A leucine with lysines close by on its helix marked this site on 6008_t:CDS:1, a protein from Glomeromycetes fungi. Nothing was measured: all structures and outcomes here came from computation.

Target sequence: MTYINEPKGNYYIIADHLRTTIFALADGATFEPKGRGYILRKLVKKATLLSHLLHLNSEHLQKISEKLIEVNASYYQHLKEKEVLIISELKKEIEKNQKFIVRTNQELEKYYTPEIMAEDIFF

Starting minibinder, the first parent sequence: QKSKSKSSSSSLANDPEVREVVLRLLFLFGDDDDDFDIEKLIKKFSNDPDYLERAKEFLEEYLQ

Modelled complex:
Amino acid sequence: MTYINEPKGNYYIIADHLRTTIFALADGATFEPKGRGYILRKLVKKATLLSHLLHLNSEHLQKISEKLIEVNASYYQHLKEKEVLIISELKKEIEKNQKFIVRTNQELEKYYTPEIMAEDIFF
Amino acid sequence: QKSKSKSSSSSLANDPEVREVVLRLLFLFGDDDDDFDIEKLIKKFSNDPDYLERAKEFLEEYLQ
């Protein structure tokens, strides 16, 4: 049996990283730079990169996160109680990483600027 | 200060595969290394297909 859903596989990875982060935030974790917070930052950074490759924006990731909370809230009602906090913290972290991707892409463009635009003045 | 004539070898390959690997590495790890030399890395991946493949495999594993 072949799984022909390579883009679908990336969606599952994104959802898994977001789910892990959501549960940790509900349990009192923060995006502090050490310990559990460091691990959560890395998970969101990976999810953000994968979402960028799939052309998903922050609104789409927020909807995924809200859906993850809704689906799990029947067993873990405190997710719903903390949803505003979880979504707010997660959105800030995602947007931070989206800005980093944009800056990184801009930096790379400097090495691939078309020579025609740079060479209007020849020799 | 006139134009610094870079030896403008337009020979930095516009290989989308190399560009994508460099983007991912720079985004994921560039904050940890102020000496991250983008041009050198592009050249290395462009000139060493085995090294490029190892980086791709590493990134696929790392992102999971």

The binder's second helix lay across the target's L49 and the stretch from N97 to Y112. Its third helix met target Y111 and Y112, and its fourth reached target K46 and L50. All substitutions were in the binder.

## Candidate 1: position 38

For this binder, I to L at position 38 was predicted to hinder binding severely. The third-helix isoleucine had rested against target Y111, and the variant had no reliable pose. The contacts did not explain why so conservative a change cost so much.

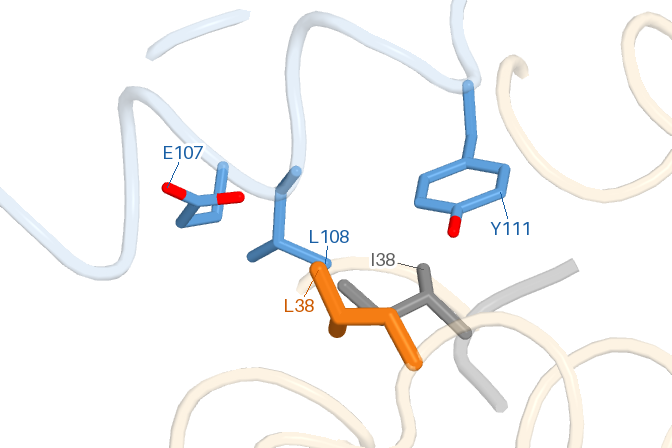
I to L at position 38 near target E107, L108 and Y111, with the old side chain gray, the new one orange and target residues blue. In every panel, a dashed line is a polar contact in that particular model; only those that persist from model to model count as bonds in the text.

## Candidate 2: positions 19 and 28

With R to I at position 19 and L to Q at position 28, predicted binding appeared greatly diminished, leaving no dependable pose. In the second helix, R19 had hydrogen-bonded to target N105 and paired with E109, while binder L28 had touched target L49. Polar and hydrophobic contacts were disturbed together, so neither substitution could be blamed alone.

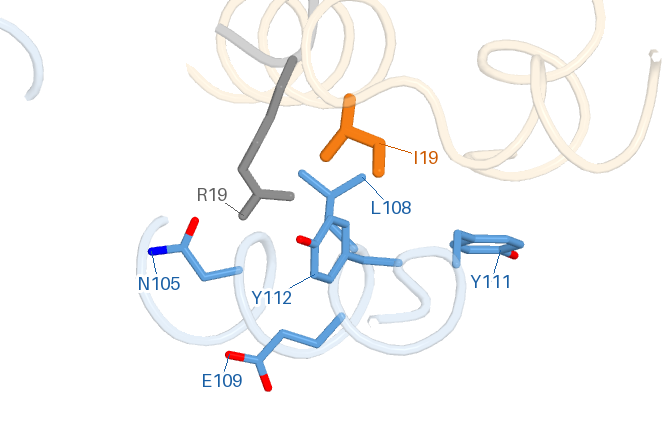
R to I at position 19 near target N105, L108, E109 and Y112.

## Candidate 3: position 19

R to F at position 19 left predicted affinity about level. The hydrogen bond and salt bridge disappeared, but the ring lay against target L108, E109 and Y112. Packing may have compensated for the lost polar contacts.

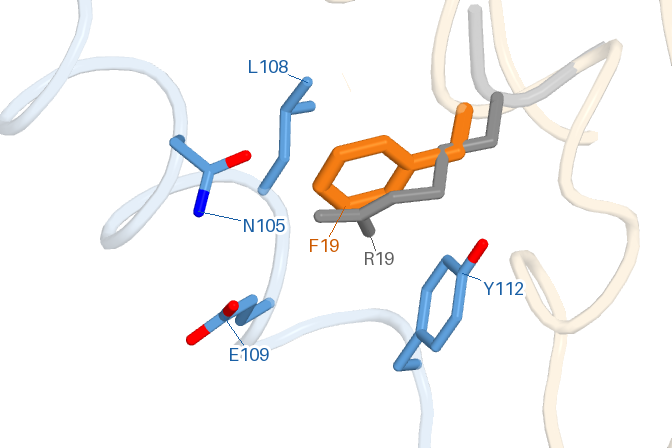
R to F at position 19 beside target N105, L108, E109 and Y112.

## Candidate 4: position 27

F to Y at position 27 sharply weakened predicted binding, and no credible pose emerged. The second-helix phenylalanine had nestled among target K45, L49, N97, F100 and I101. A hydroxyl can be costly to bury, though any such penalty might depend on the surrounding sequence.

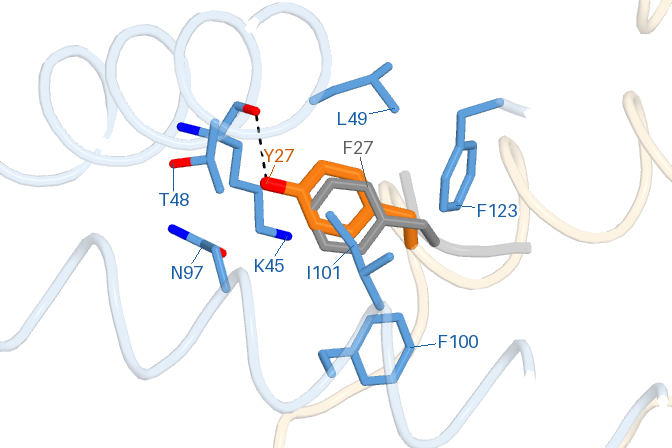
F to Y at position 27 among target K45, L49, N97, F100 and I101.

## Candidate 5: position 62

Y to D at position 62 pushed predicted binding far downward, with no trustworthy pose. The fourth-helix tyrosine had leaned on target K46 and made a backbone hydrogen bond to it. Aspartate offered a complementary charge, but the lysine's long carbon chain probably suited a broad ring better.

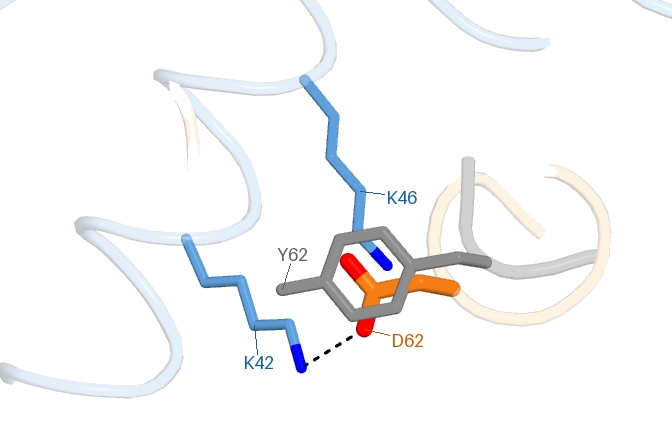
Y to D at position 62 near target K42 and K46.

## Candidate 6: positions 26 and 39

With L to V at position 26 and E to W at position 39, the binder's modelled hold was essentially unchanged. Valine in the second helix still touched target T104, and tryptophan in the third still met Y111. Neither found a new partner.

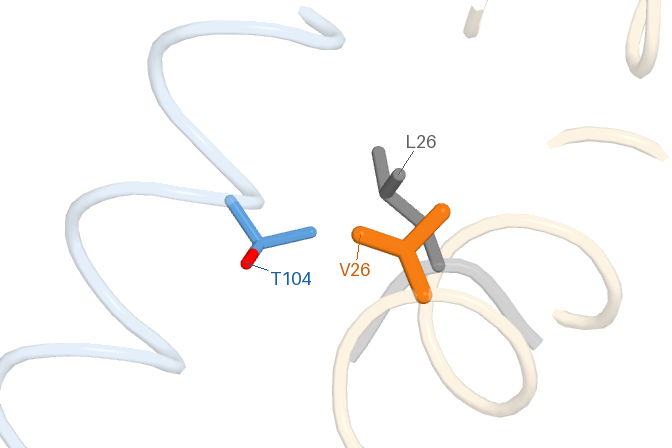
L to V at position 26 beside target T104.

## Candidate 7: position 28

For this binder, L to I at position 28 was expected to hinder binding badly. Leucine had contacted target L49, whereas the variant could not be placed reliably. Isoleucine branches nearer the backbone and favors helices less, which may have spoiled the fit.

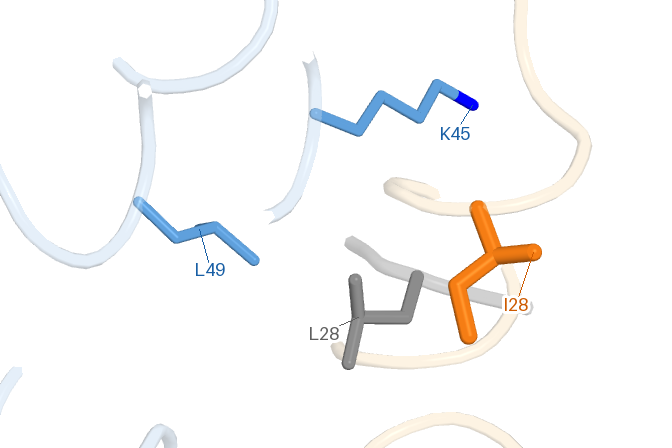
L to I at position 28 near target K45 and L49.

## Candidate 8: position 63

In the presence of L to S at position 63, computed binding appeared much diminished, and the pose became uncertain. This fourth-helix leucine had covered target K46, L49 and L50. Serine was presumably too small and polar for that greasy patch.

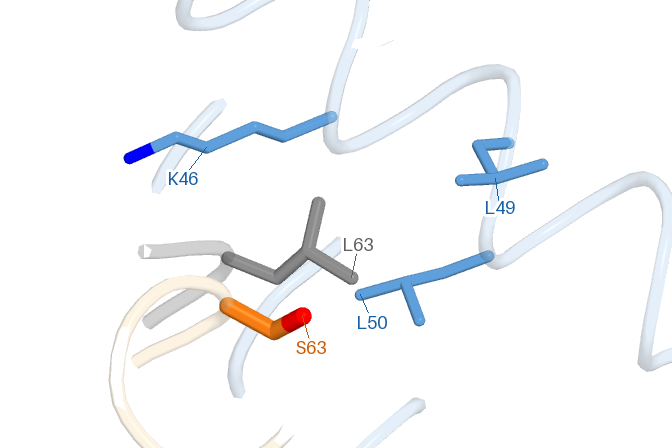
L to S at position 63 near target K46, L49 and L50.

## Candidate 9: positions 10 and 26

S to A at position 10 and L to R at position 26 improved predicted affinity. Arginine kept the contact with target T104 and added a salt bridge to E107, despite the like charge of R103 nearby. Alanine, in the first helix, only grazed target Y111 and T113. The salt bridge was a plausible cause, but neither substitution was tested alone. Both entered the parent sequence.

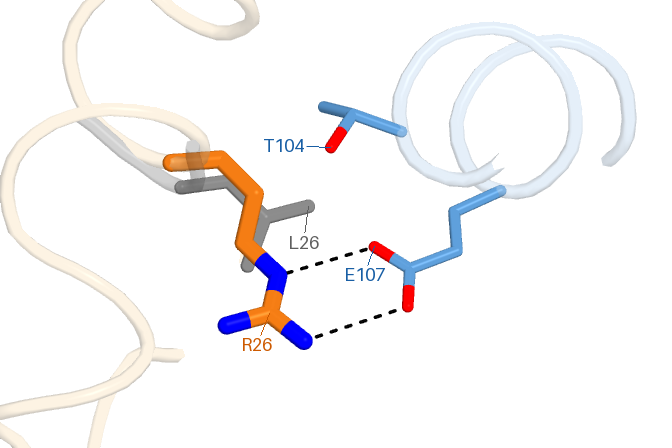
L to R at position 26 beside target T104 and E107.

## Candidate 10: position 24

R to L at position 24 had little effect on predicted binding. This second-helix residue kept target L49 and traded L53 for Y3. The pose shifted, with gains and losses elsewhere that may have cancelled.

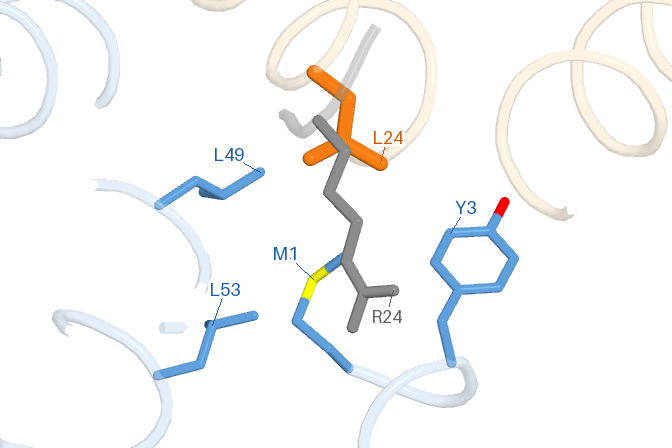
R to L at position 24 near target Y3, L49 and L53.

## Candidate 11: position 60

Basically, E to K at position 60 left computed binding where it was. Neither side chain at this fourth-helix position touched the target consistently, which probably made the charge reversal harmless.

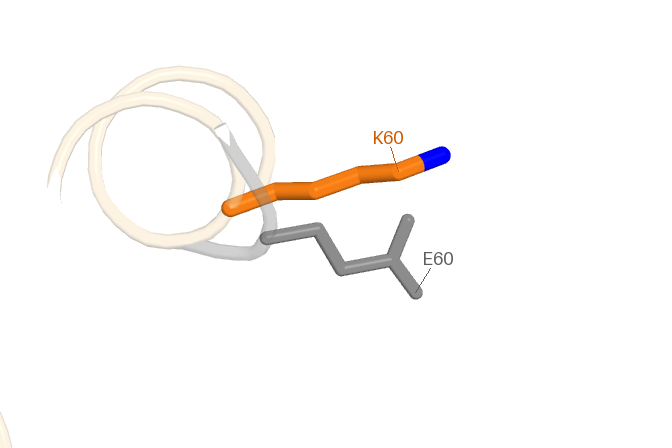
E to K at position 60, with no target residue close enough to draw.

## Candidate 12: position 27

With F to K at position 27, the modelled hold loosened drastically, and no convincing pose remained. A flexible, charged chain was probably a poor replacement for a ring between target L49, F100 and I101, especially beside the positive K45.

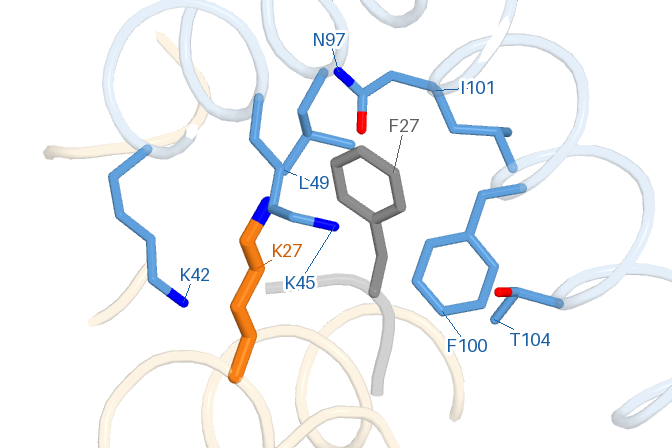
F to K at position 27, laid onto the parent's pose, near target K45, L49, F100 and I101.

## Candidate 13: positions 14 and 19

For this binder, N to F at position 14 with R to K at position 19 was predicted to be roughly binding-neutral. As the pose shifted, lysine retained target N105 and L108 but lost Y112 and the E109 salt bridge. The first-helix phenylalanine picked up Y112, perhaps offsetting the loss.

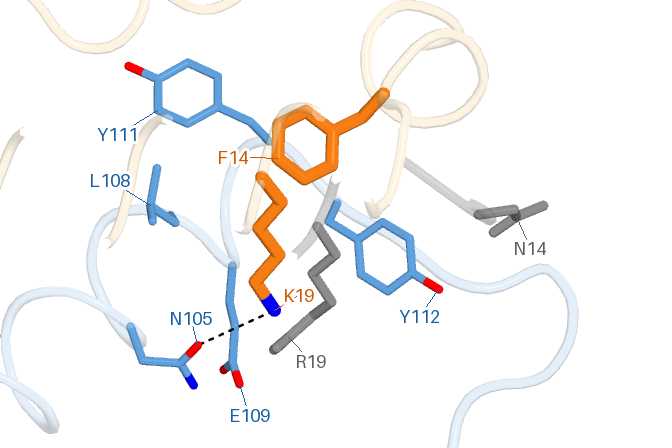
R to K at position 19 and N to F at position 14 near target N105, L108, E109 and Y112.

## Candidate 14: position 23

In the presence of L to F at position 23, predicted binding appeared enhanced. The second-helix leucine had touched target N105 and L108. In a shifted pose, phenylalanine also reached L49, I101 and T104. The larger ring apparently filled space between target helices, joining their hydrophobic patches. It was carried into the parent sequence.

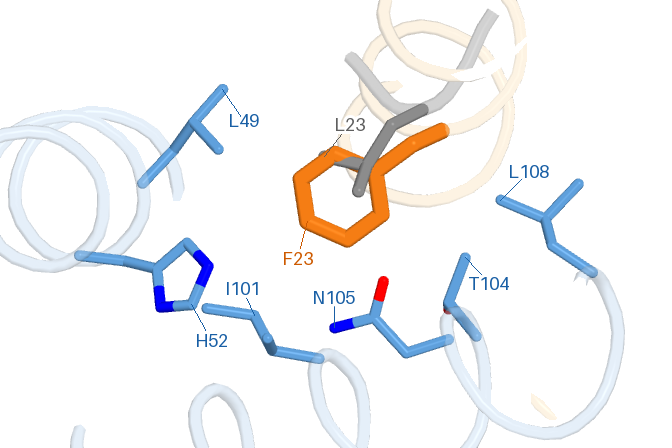
L to F at position 23 among target L49, I101, T104, N105 and L108.

## Candidate 15: positions 2 and 39

K to S at position 2 and E to P at position 39 roughly maintained predicted affinity. Position 2, in a loop, made no lasting contact either way. Proline met target Y111 as glutamate and tryptophan had, suggesting that this contact demanded no particular chemistry.

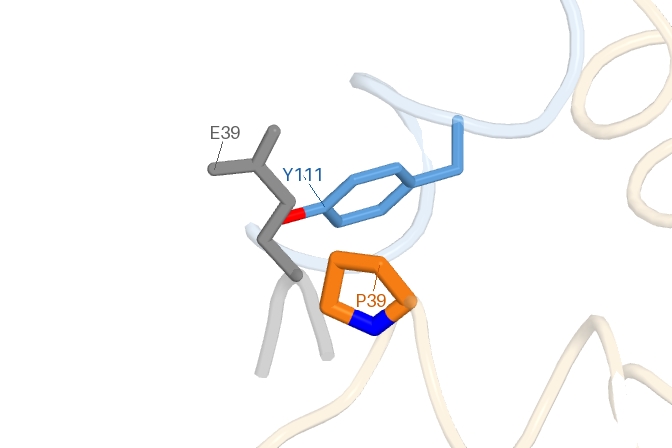
E to P at position 39 beside target Y111.

## Candidate 16: position 38

I to F at position 38 made little difference to predicted binding. The ring kept target E107 and Y111 and added L108, while binder N14 lost target Y112. Isoleucine was therefore replaceable in this parent sequence, although the contacts still did not explain the earlier leucine result.

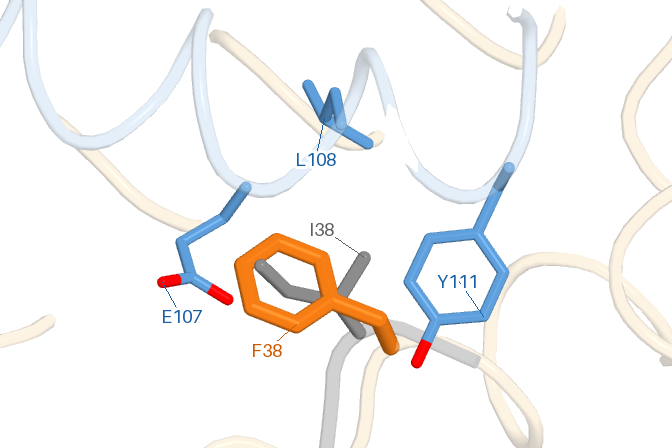
I to F at position 38 beside target E107, L108 and Y111.

## Candidate 17: position 14

N to R at position 14 barely moved computed binding. Arginine gave up asparagine's contact with target Y112, while binder I42 gained one. Position 14 seemed peripheral.

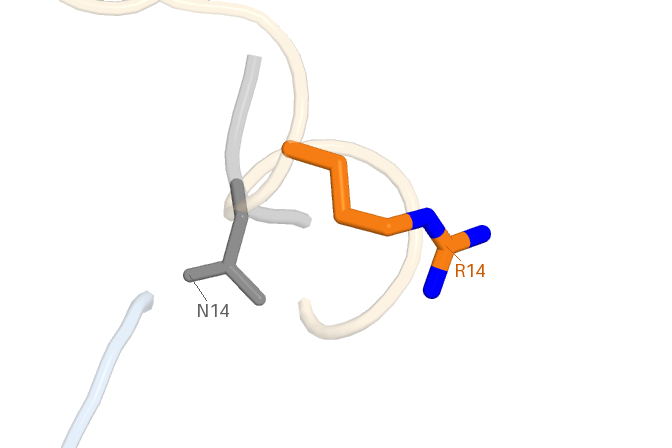
N to R at position 14, with the parent laid onto the new pose and no target residue close enough to draw.

## Candidate 18: positions 27 and 60

With F to Y at position 27 and E to M at position 60, the modelled hold was about the same. Tyrosine preserved the ring's contacts and added a hydrogen bond to the backbone of target K45, while methionine merely brushed target I4 and N5. Tyrosine had fared very differently in the starting sequence. The substitutions adopted since, or the methionine, might have made the difference.

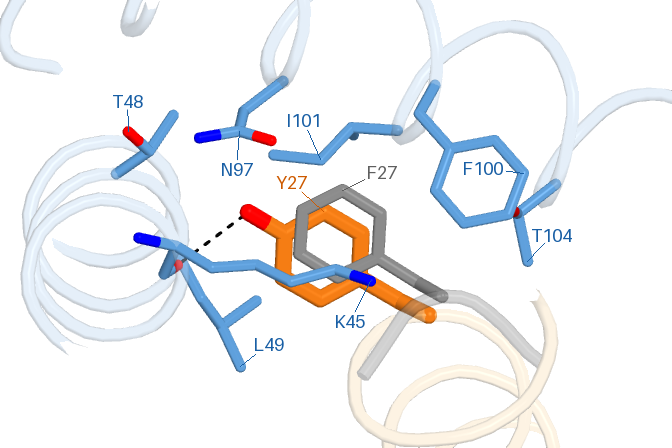
F to Y at position 27 among target K45, L49, N97, F100 and I101.

## What the target wanted

The best design was candidate 14, combining S to A at position 10, L to F at position 23 and L to R at position 26. Its interface was modelled confidently, and its predicted binding far exceeded that of the start.

Final sequence: QKSKSKSSSASLANDPEVREVVFRLRFLFGDDDDDFDIEKLIKKFSNDPDYLERAKEFLEEYLQ

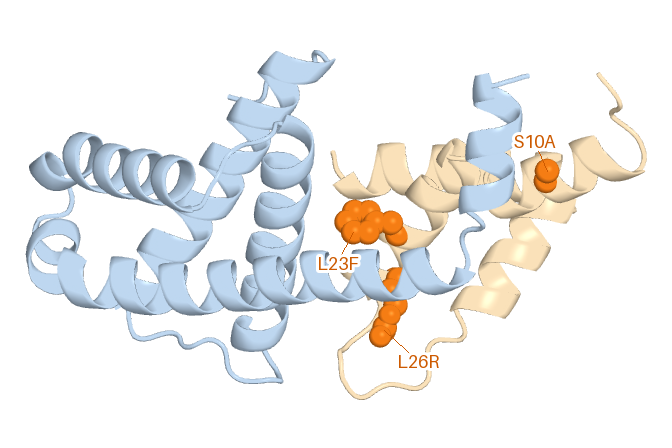
The final complex, with the target pale blue, the binder pale orange and side chains that differ from the start as orange spheres.

The predictions favored aromatic rings at binder positions 23 and 27, against the hydrophobic surface around target L49 and I101. Phenylalanine served at both, while tyrosine at 27 depended on context. They also favored keeping binder L28, Y62 and L63 against target K46, L49 and L50. Arginine at 26, adopted alongside alanine at 10, suited target E107. Position 38 accepted isoleucine or phenylalanine against target Y111, and positions 14, 19, 24, 39 and 60 allowed some variety.

The predictions argued against lysine at 27, against small polar residues at 62 or 63, and against assuming that leucine and isoleucine were interchangeable at 28 or 38.